Side-chain changes in a minibinder against a cupin domain protein

The target is an (S)-ureidoglycine aminohydrolase cupin domain-containing protein, and the sequence here may be just one domain of it. The site in question combines a stretch of beta sheet with neighbouring loops and short helical segments.

Target sequence: MLEVKTVDKPDERRDFPRGHLEALHLTGLDFAVGTFEPGWRWSESVGPIAGTASCMVHHNGYVVQGRMHLRMDDGGEGEVGPGDVFVCPPGHDAWVVGDEQVVLYDFAGTMANEYAKS

The starting design is a 65-residue minibinder: QLTPMEFLFHLMDVGSAETLAELDAAMARYRARVRAKGGVSPAYRREMERLERRIRRKLEAKAAQ

Predicted structure:
């Protein structure tokens, strides 16, 4: 079935210090827009709410604007910027680099998983 | 199954509870969503259980003062 939604009308929103997430829920695809202000760091902003030292959620992302540094618990590091597509496994910290707001898309679909199970 | 993003949204919902009533309501919303989605991974289930216990202890101690 064809479904169309727009980022201007999110289904859910979550606020945290220096940023927010907005979700669009479609059949077979969860999609979120992340907006992060300068000074945002996961371990300082979201970690206290989630009760963990690092993020344990898998992200599939695309960066619309700004730059973000990613640090894995196992020591891997990288920086993502406009136009980059990234996969960030569980066990990481992240922070905005510089003085520009970061906007990124985060998406996880069940469609590929459905086909893999068959 | 509950997706990673749905789990994160509920994790933040639970972690932001400031009263036992808010915690119970957030947990009820999470459980209802897990049922509607047909389950949640064991790892995410354990993380939510840990968070609920931590927040509940904190709020119970606060209410006793």
């Amino acid at each position: 079935m064809l479904e169309v939604k727009t980022v201007d009308k999110p289904d859910e929103r979550r606020d945290f210090p220096r940023g927010h997430l907005e979700a669009l829920h479609l059949t077979g695809l969860d999609f979120a827009v992340g907006t992060f202000e300068p000074g945002w760091r996961w371990s300082e902003s979201v970690g206290p709410i989630a009760g963990t030292a690092s993020c344990m959620v898998h992200h599939n992302g695309y960066v619309v604007q700004g730059r973000m540094h990613l640090r894995m618990d196992d020591g891997g590091e990288g920086e993502v910027g406009p136009g980059d597509v990234f996969v960030c496994p569980p066990g990481h910290d992240a922070w905005v680099v510089g003085d520009e707001q970061v906007v990124l898309y985060d998406f996880a679909g069940t469609m590929a998983n459905e086909y893999a199970k068959s | 199954q509950l997706t990673p993003m749905e789990f994160l949204f509920h994790l933040m919902d639970v972690g932001s509870a400031e009263t036992l009533a808010e915690l119970d309501a957030a947990m009820a919303r999470y459980r209802a969503r897990v049922r509607a989605k047909g389950g949640v991974s064991p790892a995410y289930r354990r993380e939510m259980e840990r968070l609920e216990r931590r927040i509940r202890r904190k709020l119970e101690a606060k209410a006793a003062q």

All the structures and outcomes here are model predictions, and none has been checked at the bench. Each step mutates the baseline, meaning the best design so far, and is compared with it. The first baseline is the starting design, which the model cannot place on the target with confidence.

Step 1 is M12→I, in the binder's first helix, and our model estimates that it boosts binding greatly. The complex now has a defined arrangement, with I12 lying against target R14, F16 and V46. Isoleucine is branched and less flexible than methionine, so it plausibly makes a firmer fit against this largely nonpolar patch, though there are no reliable earlier contacts to compare. I12 is carried forward.

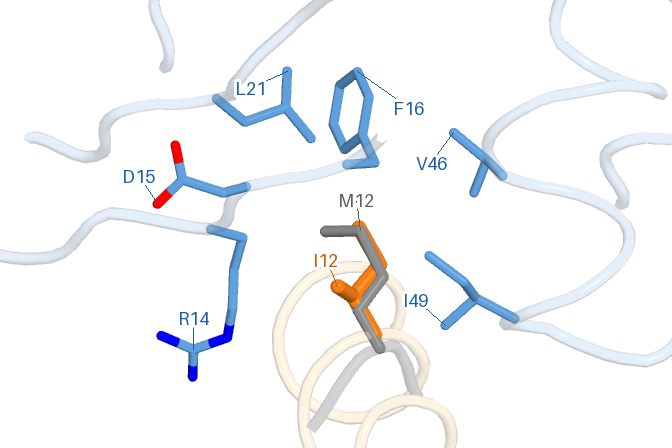
M12→I near target R14, F16 and V46, with the old side chain in gray, the new one in orange and target residues in blue. Only one of the repeated predictions is pictured each time, with dashes for its possible hydrogen bonds; the text follows the consensus of the predictions, so the two can differ.

Step 2 is M5→F/F9→N/D13→E. Once these mutations are made, the binder is predicted to hold the target far more loosely. In the baseline, M5 touches target L21 and D106, and D13 rests on target R14. Binder F9 covers target E12, R14, L21, E22 and A23, with a backbone hydrogen bond to R14. The variant has no dependable placement. Swapping a broad ring for a small amide is a likely cause, but the mutations are not tested separately.

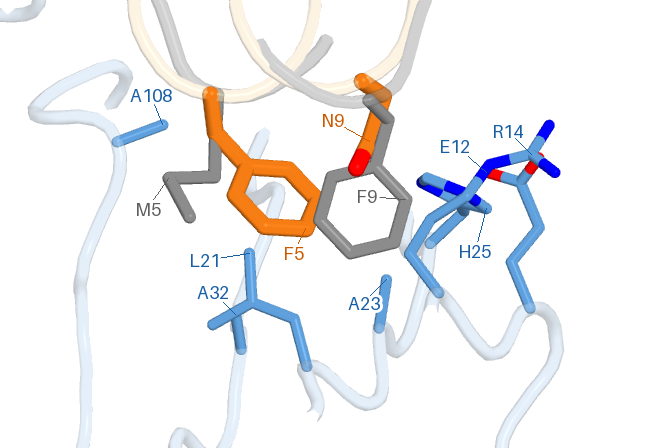
M5→F and F9→N, shown with target E12, R14, L21, A23 and A108.

Step 3 is L11→W/E47→L, and the predicted effect is favorable for binding. Binder L11 reaches only target A50, whereas W11 spreads over target W42, A50, T52, M56 and V57 and hydrogen bonds to the A50 backbone. Tryptophan offers a wide nonpolar face and an NH donor, which seems to suit a surface mixing hydrophobic side chains with exposed backbone. Position 47, in the binder's third helix, touches target M56 either way. Elsewhere, binder T3 picks up target D30 and binder M5 leaves target L21. The contacts point toward W11 without proving it responsible, and both mutations join the baseline.

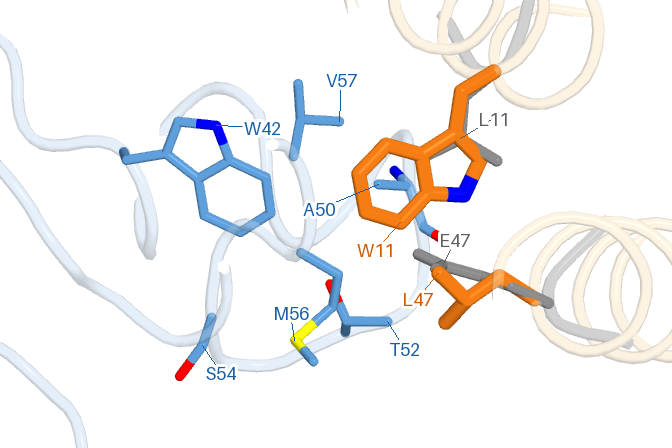
L11→W and E47→L, shown with target W42, A50, T52, M56 and V57.

Step 4 is M5→A, which for this binder is expected to hinder binding. M5 lies against target D30 and D106 and makes a backbone hydrogen bond to D30. Alanine only grazes target D30 and A108, and the binder also loses the packing of T3 on target D30 and of F9 on target R13. A methyl group is probably too short to fill this space, so M5 stays.

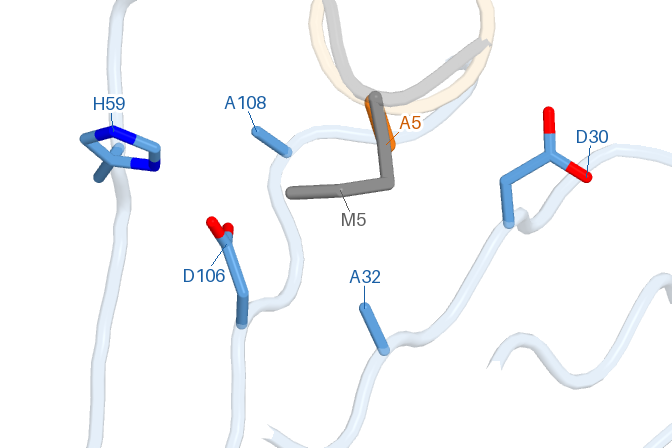
M5→A, shown with target D30, D106 and A108.

Step 5 is the P4→Y/F9→Y/Y44→R variant, and the computed verdict is a severely impaired binder. Beforehand, binder P4 sits on target A108, F9 lies across the target's sheet, and Y44 brushes target M56, V57 and H58. Afterwards the model finds no convincing complex. Losing proline's rigidity at the start of the helix, adding a hydroxyl to a packed ring or introducing a charge could each be responsible. The baseline is unchanged.

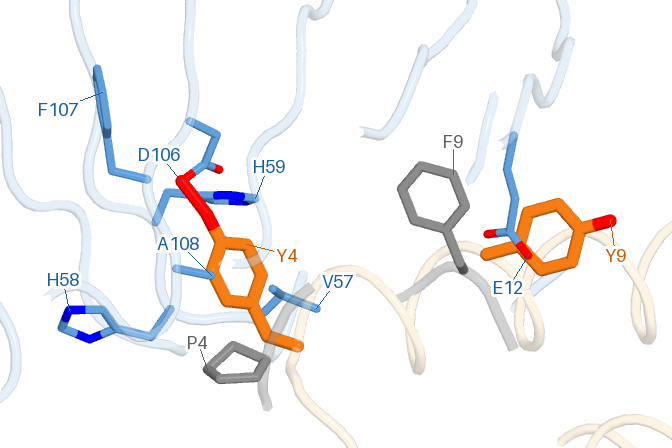
P4→Y and F9→Y, shown with target E12, H58, D106 and A108.

Step 6 is P4→V/S16→F, and our model estimates that it sharply diminishes binding. Binder P4 contacts target A108 and binder S16 only skims target I49, but the variant cannot be placed reliably. Proline often suits the first turn of a helix better than valine does, and phenylalanine may be too bulky at position 16. Either explanation is possible, and neither mutation is kept.

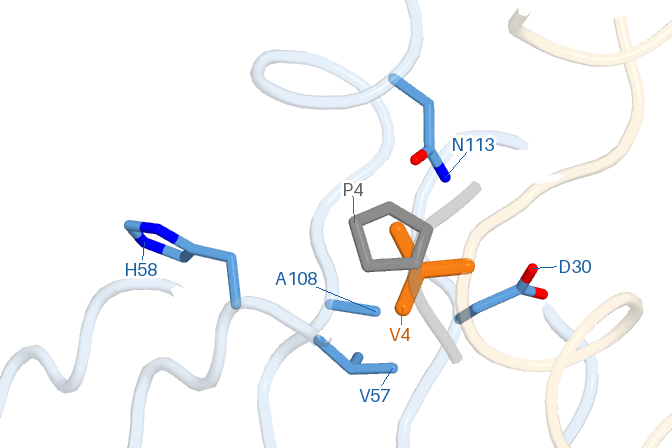
P4→V, shown with target D30, H58 and A108.

Step 7 is T3→N/M5→K. With these in place, the binder is predicted to bind about as before. N3, in the loop ahead of the binder's first helix, keeps threonine's hydrogen bond to target D30 and also reaches target A108. K5 packs along target D30, D106 and F107, forms a salt bridge with D106, and hydrogen bonds to target H59 and the H58 backbone. Binder W11 gains target C55, while F9 loses target R13 and I12 loses target V46.

Lysine has a reach similar to methionine's, and its new polar bonds may only repay the cost of pulling a charge out of water. A richer set of contacts need not mean a better design, and the baseline keeps T3 and M5.

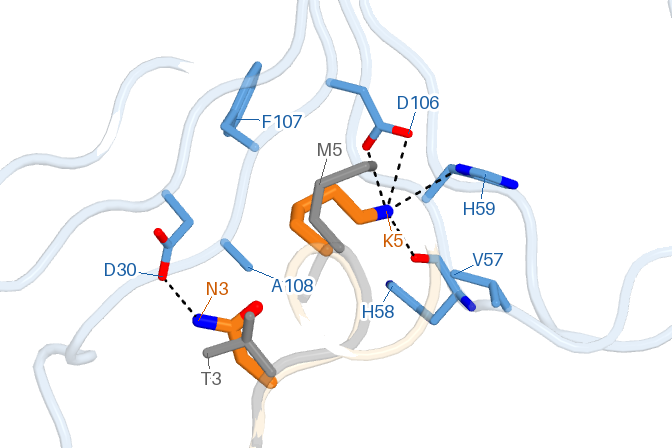
T3→N and M5→K, shown with target D30, H58, H59 and D106.

Step 8 is L8→A/I12→V, and the modelled effect is strongly unfavorable for binding. Binder L8 spans target L21 and V57, and I12, one helical turn along, meets target R14, F16 and V46. With both shortened, no clear binding arrangement remains. The pair probably leaves a hollow in the helix's hydrophobic face, though the share due to each is unknown. L8 and I12 stay.

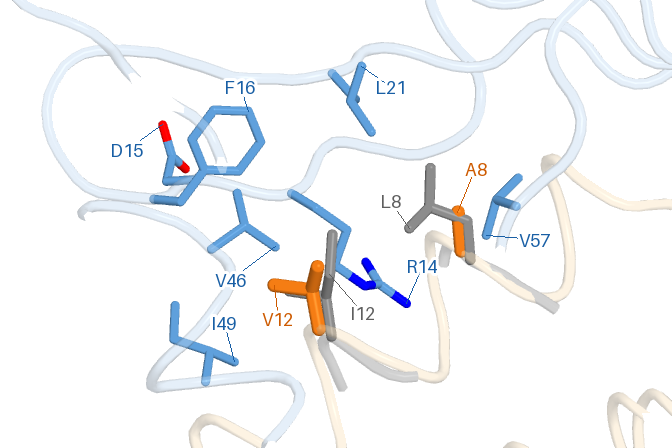
L8→A and I12→V, shown with target R14, F16, L21, V46 and V57.

Step 9 is I12→M/S16→N, which for this binder is predicted to hinder binding badly. Here the model still places the binder. M12 retains target R14 and F16 but misses V46, while N16 makes fuller contact with target I49 than serine does. These modest differences do not readily explain so large a drop. The baseline stands.

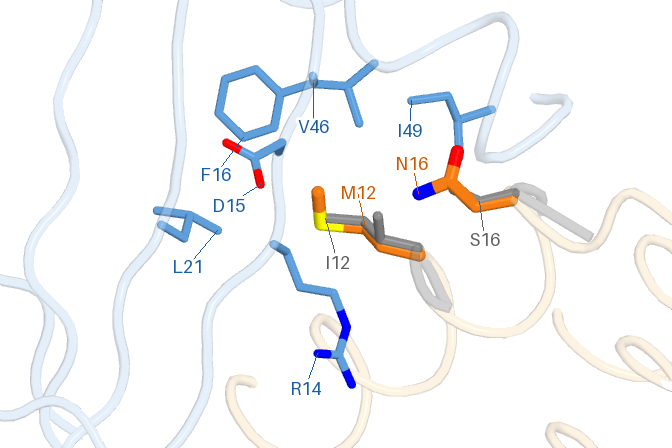
I12→M and S16→N, shown with target R14, F16, V46 and I49.

Step 10 is the W11→Y variant, and the predicted verdict is a much poorer binder. W11 contacts target W42, A50, T52, M56 and V57 and bonds to the A50 backbone, whereas the tyrosine version has no trustworthy pose. Because this is a single mutation, it shows that an aromatic ring alone is not enough in the model. Tyrosine is smaller and holds its donor in a different place, so it presumably cannot match the fit of the indole. W11 is retained.

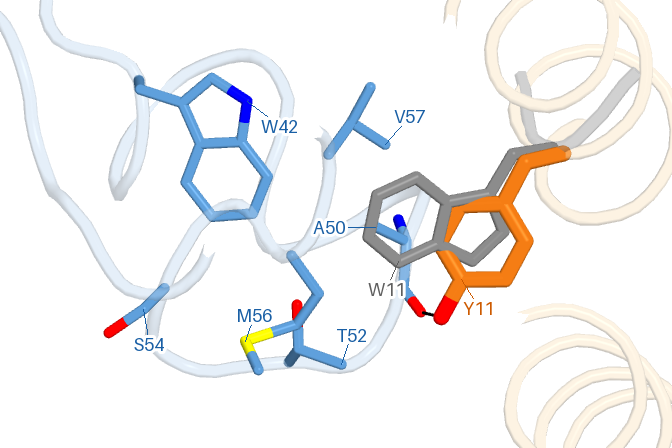
W11→Y, shown with target W42, A50, T52, M56 and V57.

Step 11 is T3→I/F9→K, and our model estimates a large loss of binding. Binder T3 hydrogen bonds to target D30, and F9 covers target E12 to R14 and L21 to A23. The variant's position on the target is uncertain. An isoleucine side chain cannot hydrogen bond, and lysine replaces a flat ring with a positive charge near target R14, so both may contribute. Neither is carried forward.

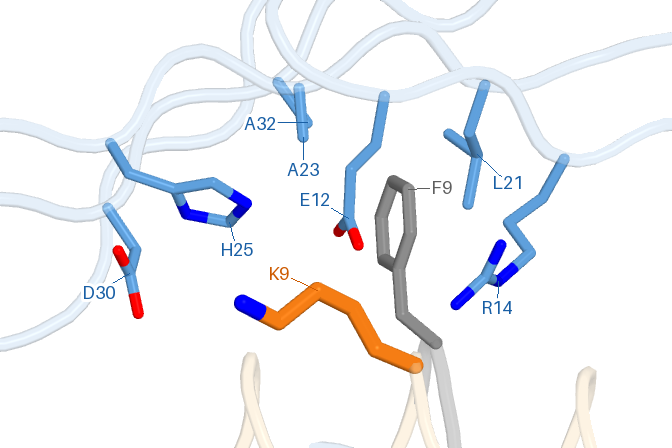
F9→K, shown with target E12, R14, L21 and A23.

Step 12 is P4→L/M5→Y/R54→V. Once these are introduced, the binder is expected to bind much more weakly. In the baseline, P4 meets target A108, M5 meets target D30 and D106, and R54 just reaches target G51. No reliable complex is available for comparison. A rigid ring may fit poorly where flexible methionine and lysine are accepted, but the loss of proline or arginine could matter too. The baseline holds.

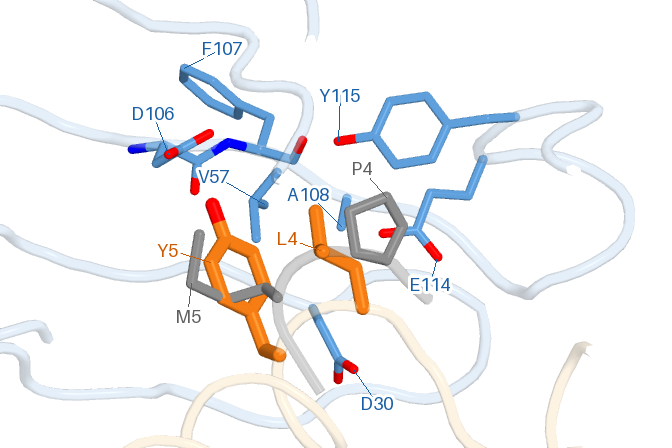
P4→L and M5→Y, shown with target D30, D106, F107 and A108.

Step 13 is I12→M alone, and the computed effect is highly unfavorable for binding. As in step 9, methionine keeps target R14 and F16 and loses V46, so a large drop does not require S16→N. Together with step 1, this suggests that shape matters at position 12 beyond simple hydrophobicity, although the contacts tell only part of the story. I12 stays.

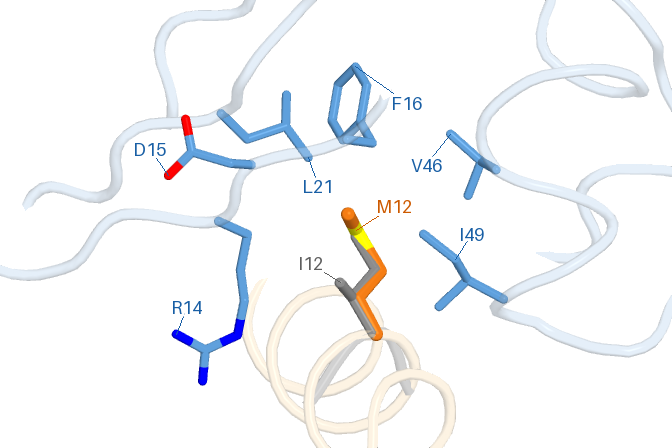
I12→M, shown with target R14, F16 and V46.

Step 14 is T3→N/L47→E/L51→Q, which for this binder is predicted to help binding. N3 keeps the hydrogen bond to target D30 and shifts its packing to target A108. Binder position 47 returns to glutamate and still touches target M56. Q51, in the binder's third helix, preserves leucine's contact with target A50 and adds a hydrogen bond to the target's I49 backbone. Meanwhile, binder M5 gains target F31, F107 and A108, F9 loses target R13 and E22, and W11 loses its hydrogen bond to target A50.

Glutamine may suit the exposed backbone here better than leucine, and M5 may be better seated, but no one mutation can take the credit. The W11 hydrogen bond appears dispensable in this setting. All three mutations enter the baseline.

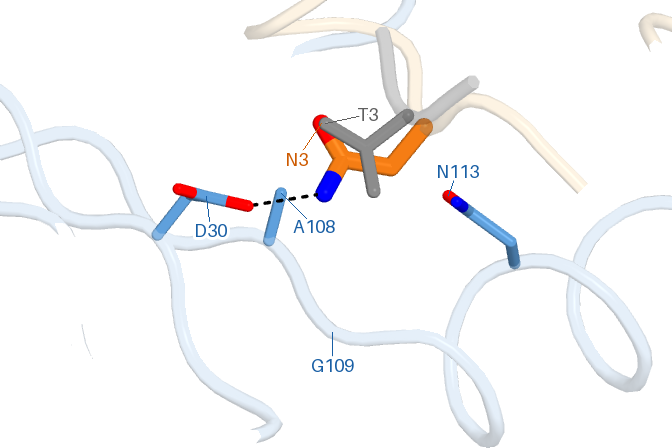
T3→N, shown with target D30, A108 and G109.

Step 15 is the F7→I/R50→L/Q51→S variant, and the modelled verdict is a greatly weakened binder. Binder F7 rests on target V57, R50 hydrogen bonds to the target backbone at A50 and G51, and Q51 does so at I49. The model cannot settle on a placement for the variant. Leucine lacks arginine's donors and serine lacks glutamine's reach, so those bonds are probably lost, and removing the ring may add to the damage. None is kept.

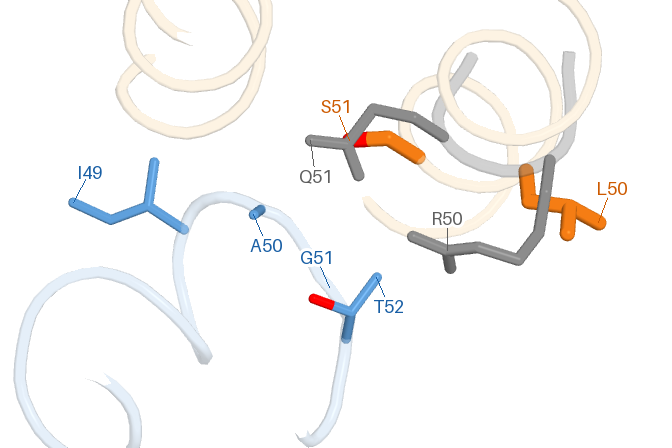
R50→L and Q51→S, shown with target I49, A50, G51 and T52.

Step 16 is L2→G/A43→W, and our model estimates that binding falls steeply. Binder L2 has no consistent target contact and A43 only glances off target M56, yet the variant has no well-defined pose. Lost contacts hardly explain that. Tryptophan might crowd target M56, or glycine might loosen the binder's N-terminal loop. The baseline is unchanged.

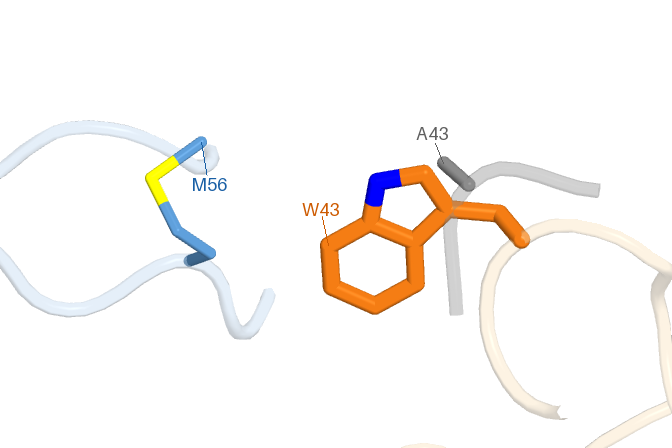
A43→W, shown with target M56.

The best design of the series comes from step 14. It differs from the start by T3→N/L11→W/M12→I/L51→Q and is predicted to bind far better.

Final sequence: QLNPMEFLFHWIDVGSAETLAELDAAMARYRARVRAKGGVSPAYRREMERQERRIRRKLEAKAAQ

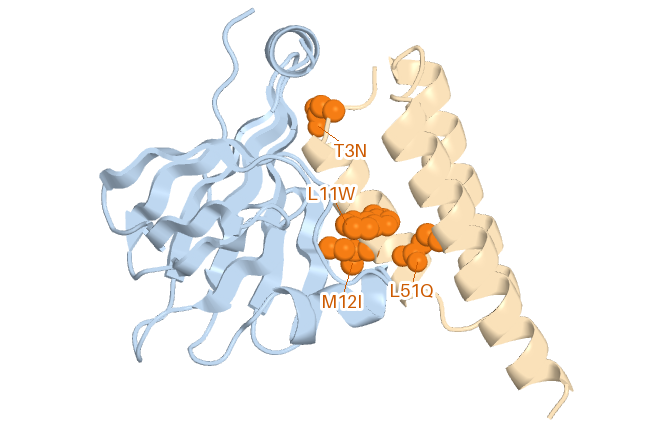
The whole final complex, with the target in pale blue, the binder in pale orange and the side chains that differ from the start as orange spheres.

For this target, the predictions favor a largely hydrophobic face on the binder's first helix. The clearest preferences are isoleucine at 12, against target R14 and F16, and tryptophan at 11, against target W42, A50 and C55 to V57. Position 5 favors a long, flexible side chain near target D30 and D106, with methionine preferred to alanine and lysine tolerated alongside N3. Binder P4, F7, L8 and F9 complete the face and look worth keeping, though each is changed only in combination with other mutations.

Around that face, the favored design uses hydrogen bond donors: N3 toward target D30, Y44 toward the target's H58 backbone, and the long side chains of R50, Q51 and R54 toward the target backbone from P48 to G51. Binder position 47 contacts target M56 as either leucine or glutamate. The predictions argue directly against methionine at 12, tyrosine at 11 and alanine at 5. More tentatively, they discourage shrinking the hydrophobic face, putting polar groups at 9, replacing P4, stripping the donors at 50 and 51, and adding bulky rings at 16 or 43.